# Nanobody substitutions against a Kineosporia DUF3224 protein

The surface this nanobody covered was a stretch of beta strands edged by loops, where aromatic and aliphatic side chains lay among polar and charged ones. It belonged to our target, a DUF3224 domain-containing protein from Kineosporia. All structures and changes in binding were computed, and none was checked by experiment.

The target sequence: MTEIVADFQVTRWDAEPYAEQDTVMSQVVVEKTFTGAISGTSTARVLTAQAKTGQGYVASERFEGTIDGRSGTLVYQHGGIMDDGDGSTFGTIVPGSGTGDLADLRGTVSFWHDEKGATVTLKLS

The starting nanobody: QLQLVESGGGLVQAGGSMRLSCAASRNIIDFTMGWHRQAPGKQRELVAKISAYSTDYADSVKGRFTISRDNTKNTVYLQMNSLKVEDTAVYYCAADAFVLGARYWGQGTQVTVSS

Computed backbone of the complex, before any changes:
Amino acid sequence: MTEIVADFQVTRWDAEPYAEQDTVMSQVVVEKTFTGAISGTSTARVLTAQAKTGQGYVASERFEGTIDGRSGTLVYQHGGIMDDGDGSTFGTIVPGSGTGDLADLRGTVSFWHDEKGATVTLKLS
Amino acid sequence: QLQLVESGGGLVQAGGSMRLSCAASRNIIDFTMGWHRQAPGKQRELVAKISAYSTDYADSVKGRFTISRDNTKNTVYLQMNSLKVEDTAVYYCAADAFVLGARYWGQGTQVTVSS
Repeated sequence: MTEIVADFQVTRWDAEPYAEQDTVMSQVVVEKTFTGAISGTSTARVLTAQAKTGQGYVASERFEGTIDGRSGTLVYQHGGIMDDGDGSTFGTIVPGSGTGDLADLRGTVSFWHDEKGATVTLKLS
Repeated sequence: QLQLVESGGGLVQAGGSMRLSCAASRNIIDFTMGWHRQAPGKQRELVAKISAYSTDYADSVKGRFTISRDNTKNTVYLQMNSLKVEDTAVYYCAADAFVLGARYWGQGTQVTVSS
């Protein structure tokens, strides 16, 4: 199993709320730029939910660029839950979604943010 | 890109009050907004944060400071009462979106509390 970690920055965040009562729910278009072992850009469609004590999201994301020297495109789907300060995330490469040198990639994806910055981790299988 | 602009800082007498504002350049509904401060020689610390439904405060300001938001103006406020010399710092507005690891900072506004 190969693990690849890279930095990213969110370069676009366009949110449109569609429910604002007890739980605030939005559709969001997100763009990211990746640097390092993963270099390129992505666009995601995201659904978010913010409740009194927790929040969550799901995203479907298309990357274009280079991963460890291999160029192409890739689709992954991921999400996360925050429950009273406890966060967890999940994500997977959509099997068969890769193009070019990325055509056969399989594995998991996770996104993380801390005081050092925002990173993505791919664990290829 | 999200831009955050703080205003309202300045010089204030100990025991006095001051209100800081943070204007966002676009919709902040998916962000937890916060105020942080950095005193000379110290690390930046969280002062207060506000999500859609909840607020949280550092122990050192609890009961004296109030964070609030006005969604129609995309603006977050920090009302600071009973100010102490120890509250002297540069105050920074922050926007944090857990969902995708995005965090944005303003440039800061100076608050100086004189005895």

Residues were numbered sequentially along each chain, without an antibody numbering scheme. Each mutant of the nanobody was built on the best design so far and compared with it, and only improvements were carried forward.

1. The model said L100E, in CDR3, left the interface about as strong as before. Leucine had rested against target W13, V46 and Y57. Glutamate traded those contacts for a salt bridge to target K32, while also approaching the negative charge of target E61. The gains and costs apparently balanced, and leucine stayed.

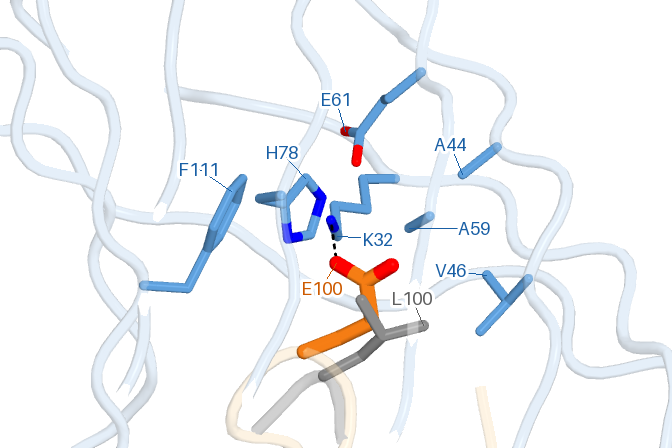
L100E near target K32, V46 and E61, with the old side chain gray, the new one orange and target residues blue. Throughout, dashed lines are the polar contacts of just the one model drawn; a bond that most other predictions lack is treated as absent in the text.

2. For G101I, one step along CDR3, the model expected binding to fall. Glycine had only grazed target H113 and A118, and the mutant could not be placed reliably. Isoleucine branches right beside the backbone, which may have suited this loop poorly.

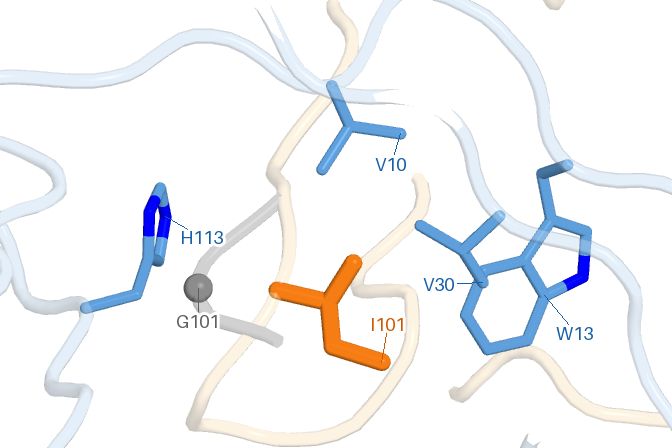
G101I with target V10, W13, V30 and H113.

3. The predicted effect of L100Y/G101T on binding was negative. The pair replaced both the leucine against target W13, V46 and Y57 and its flexible neighbor, and no dependable complex emerged. Threonine branches much as isoleucine does, but either substitution could have been responsible.

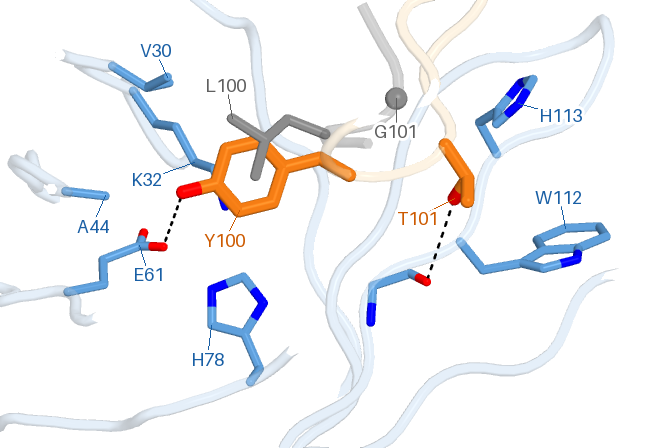
L100Y/G101T with target K32, E61, F111 and H113.

4. So here was the deal with D30Y, in CDR1: it was predicted to bind worse. Aspartate had lain against target W13 and hydrogen-bonded to target S26, T48 and Q50. The mutant's placement was uncertain, but a bulky ring probably could not reproduce that compact polar network.

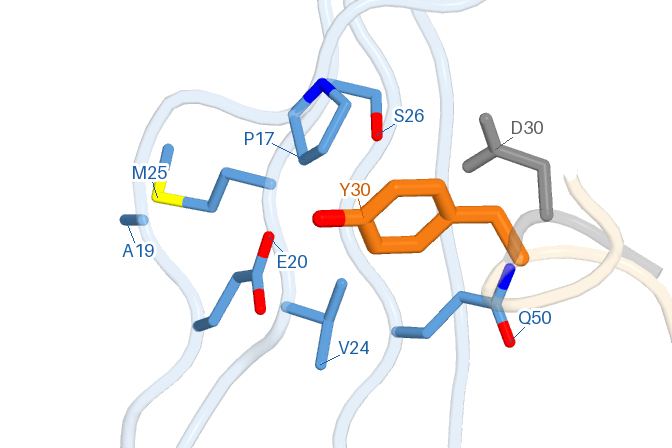
D30Y laid onto the earlier design's pose, near target V24, S26 and Q50.

5. According to the model, L100D strengthened the interface. Aspartate gave up leucine's hydrophobic contacts and, like glutamate, formed a salt bridge to target K32 with target E61 nearby. This time it also touched target F111, and binder V99 reached target V46. The shorter acid perhaps made the charge pair with a better local fit. L100D was carried forward.

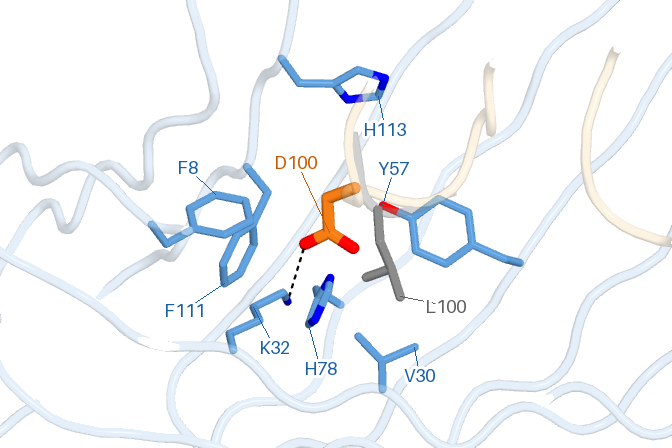
L100D with target K32, Y57, H78 and F111.

6. For I29K, in CDR1, binding was expected to fall sharply. Isoleucine had leaned on target V24 while its backbone hydrogen-bonded to target Q50. The model found no convincing arrangement for the mutant, possibly because a long, charged side chain was a poor match for that small nonpolar contact.

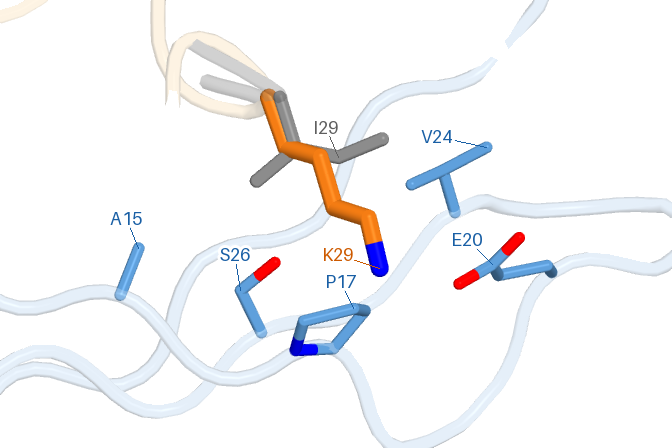
I29K laid onto the earlier design's pose, near target P17, E20 and V24.

7. The computed effect of I29V/D30A on binding was strongly negative. Valine shortened the side chain facing target V24, and alanine removed the carboxylate that had bonded to target S26 and T48. With two substitutions and no trustworthy structure, this mutant alone could not say which mattered.

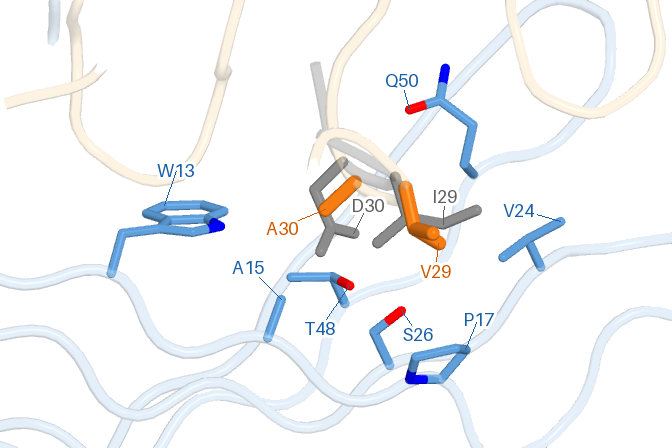
I29V/D30A with target W13, V24, S26 and T48.

8. Here was the story with A52G, in CDR2: it was predicted to bind worse. Alanine had scarcely reached target Q50 and the mutant's position was unresolved, so contacts did not explain the loss. Glycine may have loosened the loop.

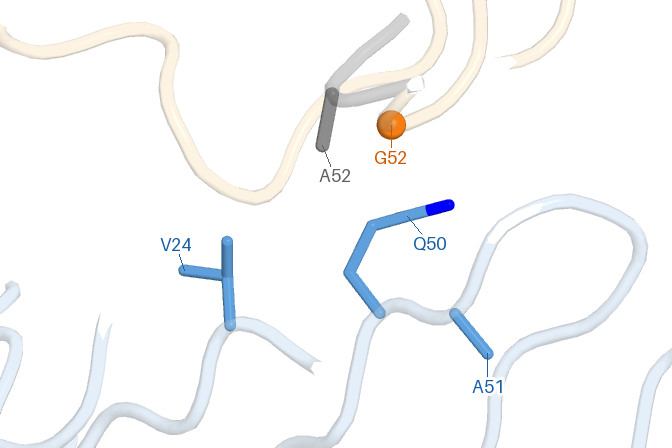
A52G with target V24, Q50 and A51.

9. The model said D30A alone greatly weakened the interface. It offered no reliable complex, but a methyl group could not have kept aspartate's hydrogen bonds to target S26 and T48. Both a larger and a smaller replacement had now fared badly, pointing to the carboxylate itself. Its loss could also have accounted for the I29V/D30A result.

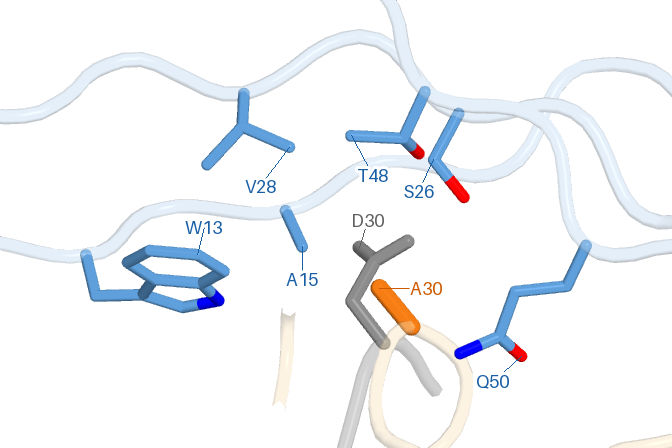
D30A with target W13, S26, T48 and Q50.

10. For R103T, in CDR3, the model expected binding to hold. Arginine had only brushed target H113 and E115, and threonine still brushed H113. The positive charge seemed to contribute little despite the nearby acid. With nothing gained, arginine stayed.

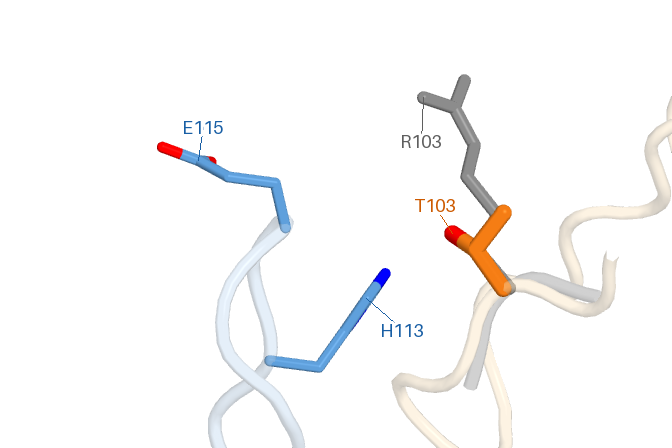
R103T with target H113 and E115.

11. The modelled effect of Y53R, in CDR2, was negative for binding. Tyrosine had hydrogen-bonded to the backbone of target Q21 and D22 and lain against target A51 and K52. The mutant could not be positioned with confidence, but arginine was presumably a poor substitute for a flat ring with a polar tip between those loops.

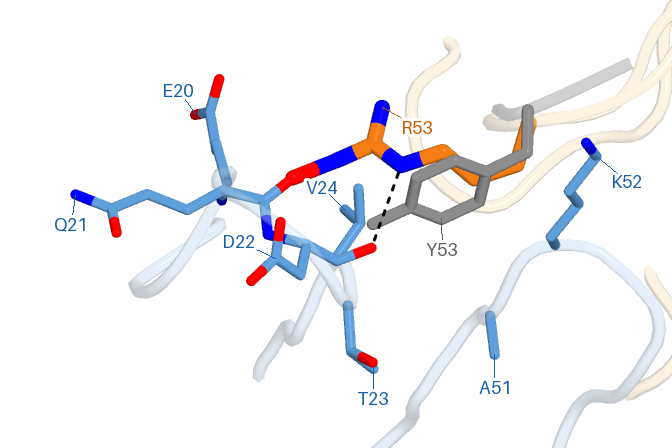
Y53R with target Q21, D22, A51 and K52.

12. So here was the deal with R26Y/A97T: it was predicted to bind far better. In CDR1, position 26 exchanged a salt bridge to target D14 for contact with target W13, which position 97 in CDR3 touched both before and after. Binder L2 also settled against target V10 and W13, and binder Y53 gained a hydrogen bond to the backbone of target Q50. Fuller burial of the tryptophan was a plausible reason, though the pair did not show which substitution deserved credit. Both were carried forward.

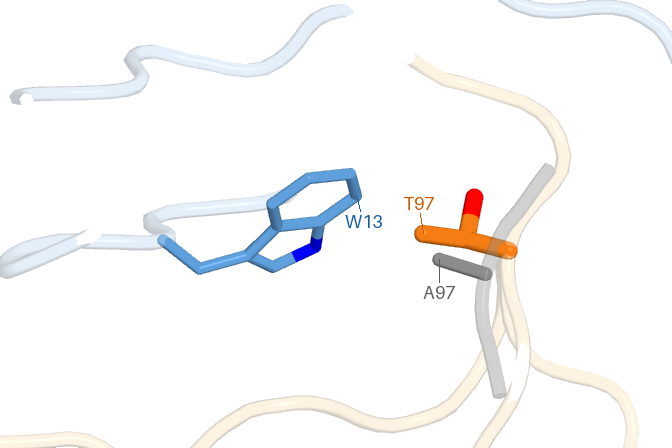
A97T with target W13.

13. In the model, G101W strengthened the interface. Where glycine had hardly met target H113, tryptophan spread across target M82, G87, T89 and W112. Binder D100 also lost its closeness to target E61, along with a hydrogen bond to target H78. Bulk alone therefore seemed an unlikely explanation for isoleucine's result, and shape a likelier one, although the surrounding design had changed too. G101W was kept.

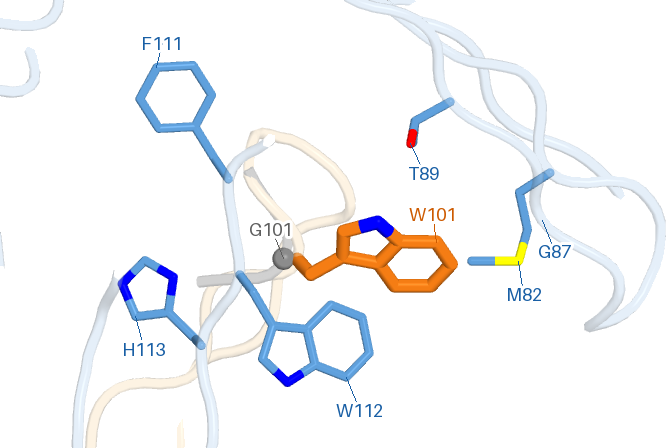
G101W with target M82, G87, T89 and W112.

14. For Y26R, the model expected binding to fall steeply. Tyrosine's packing against target W13 disappeared, and the restored arginine merely skimmed target W13 and D14 without recovering its salt bridge. Because binder T97 remained, this reversal isolated position 26 and suggested that tyrosine had supplied much of the earlier pair's gain.

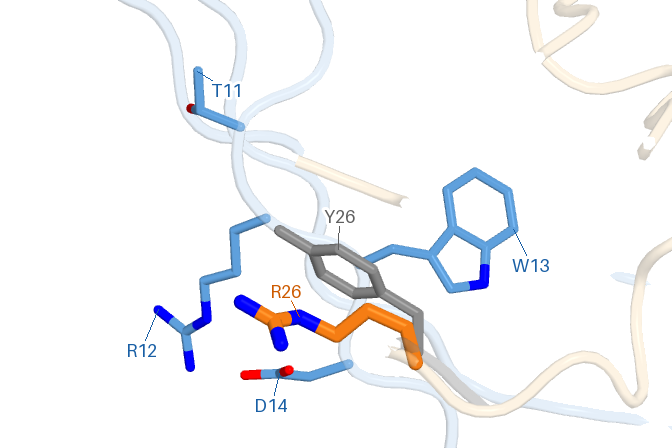
Y26R with target R12, W13 and D14.

15. The predicted effect of Y53R/Y104L on binding was negative. Arginine kept a hydrogen bond to the backbone of target D22 and contact with target K52, but lost target Q50 and A51. In CDR3, position 104 stayed marginal beside target V10, while binder F98 lost target G80, I81 and T89. The result agreed with Y53R alone, leaving leucine's share unknown.

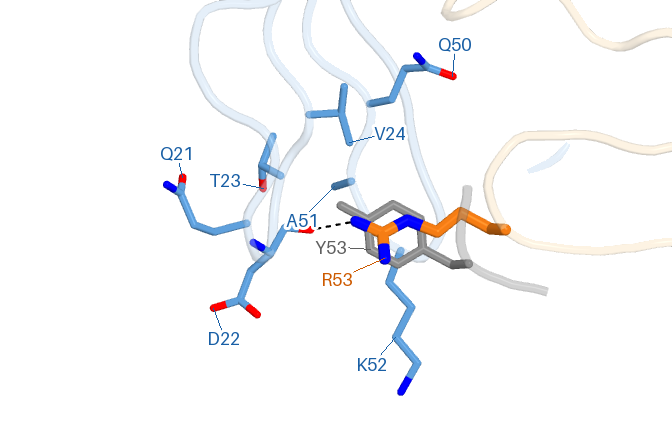
Y53R with target D22, Q50, A51 and K52.

16. Here was how Y26V/Y104F went: it was predicted to bind about the same. Valine kept contact with target W13 and phenylalanine sat more closely against target V10, while binder N27 lost its hold on target A15. A smaller nonpolar residue might thus have sufficed at 26, unless the substitutions offset each other. Neither was kept.

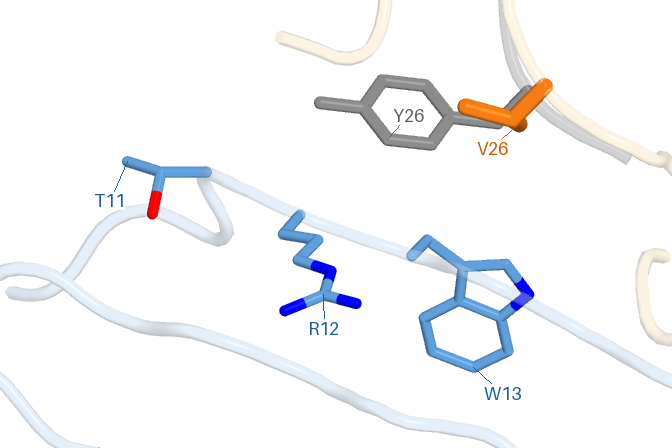
Y26V with target T11, R12 and W13.

17. The model said A102L, in CDR3, strengthened the interface. Alanine had touched target H113, whereas leucine reached target F8 and V10, natural partners for a larger hydrophobic side chain. Binder F98 also gained target G87, and the backbone of binder D100 hydrogen-bonded to target Y57. A102L was kept.

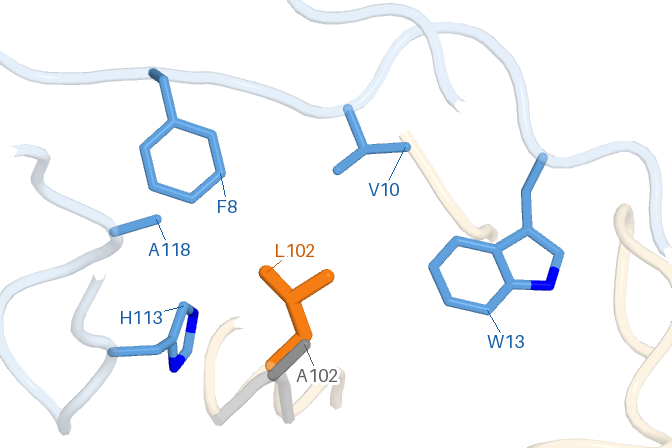
A102L with target F8, V10 and H113.

That made R26Y/A97T/L100D/G101W/A102L the best design overall, with a confidently modelled interface and far better predicted binding than the start.

Its sequence: QLQLVESGGGLVQAGGSMRLSCAASYNIIDFTMGWHRQAPGKQRELVAKISAYSTDYADSVKGRFTISRDNTKNTVYLQMNSLKVEDTAVYYCAADTFVDWLRYWGQGTQVTVSS

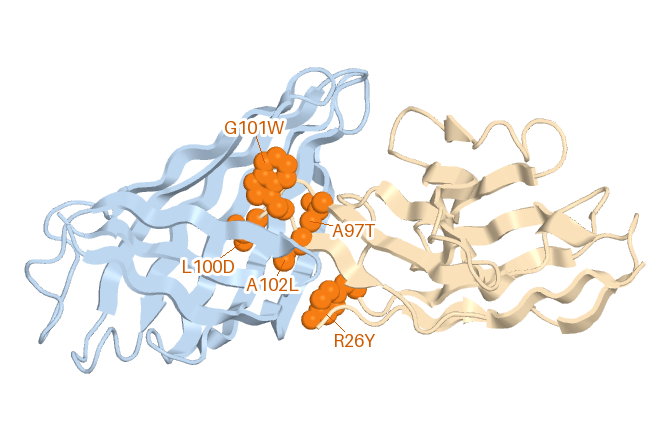
The whole final complex, with the target pale blue, the binder pale orange and side chains that differ from the start as orange spheres.

So what did this target want? Above all, the predictions favored hydrophobic cover over its strands. Binder Y26, F31 and V99 gathered around target W13. Binder F98 lay over target Y57, I81 and M82, binder W101 reached target M82 and W112, and binder L102 met target F8 and V10. At the loop edge, the model preferred nonpolar binder I29 against target P17 and V24, and binder Y53 for combining ring contact with hydrogen bonds to the target backbone.

The predictions also favored two short acids on the binder: D30 for target S26 and T48, and D100 for target K32. Binder position 103 tolerated threonine, while the separate value of T97 remained unknown. The choices to avoid, by these predictions, were positive side chains at binder positions 26, 29 and 53, loss of the aspartate at 30, glycine at 52, and isoleucine, or perhaps any beta-branched residue, at 101.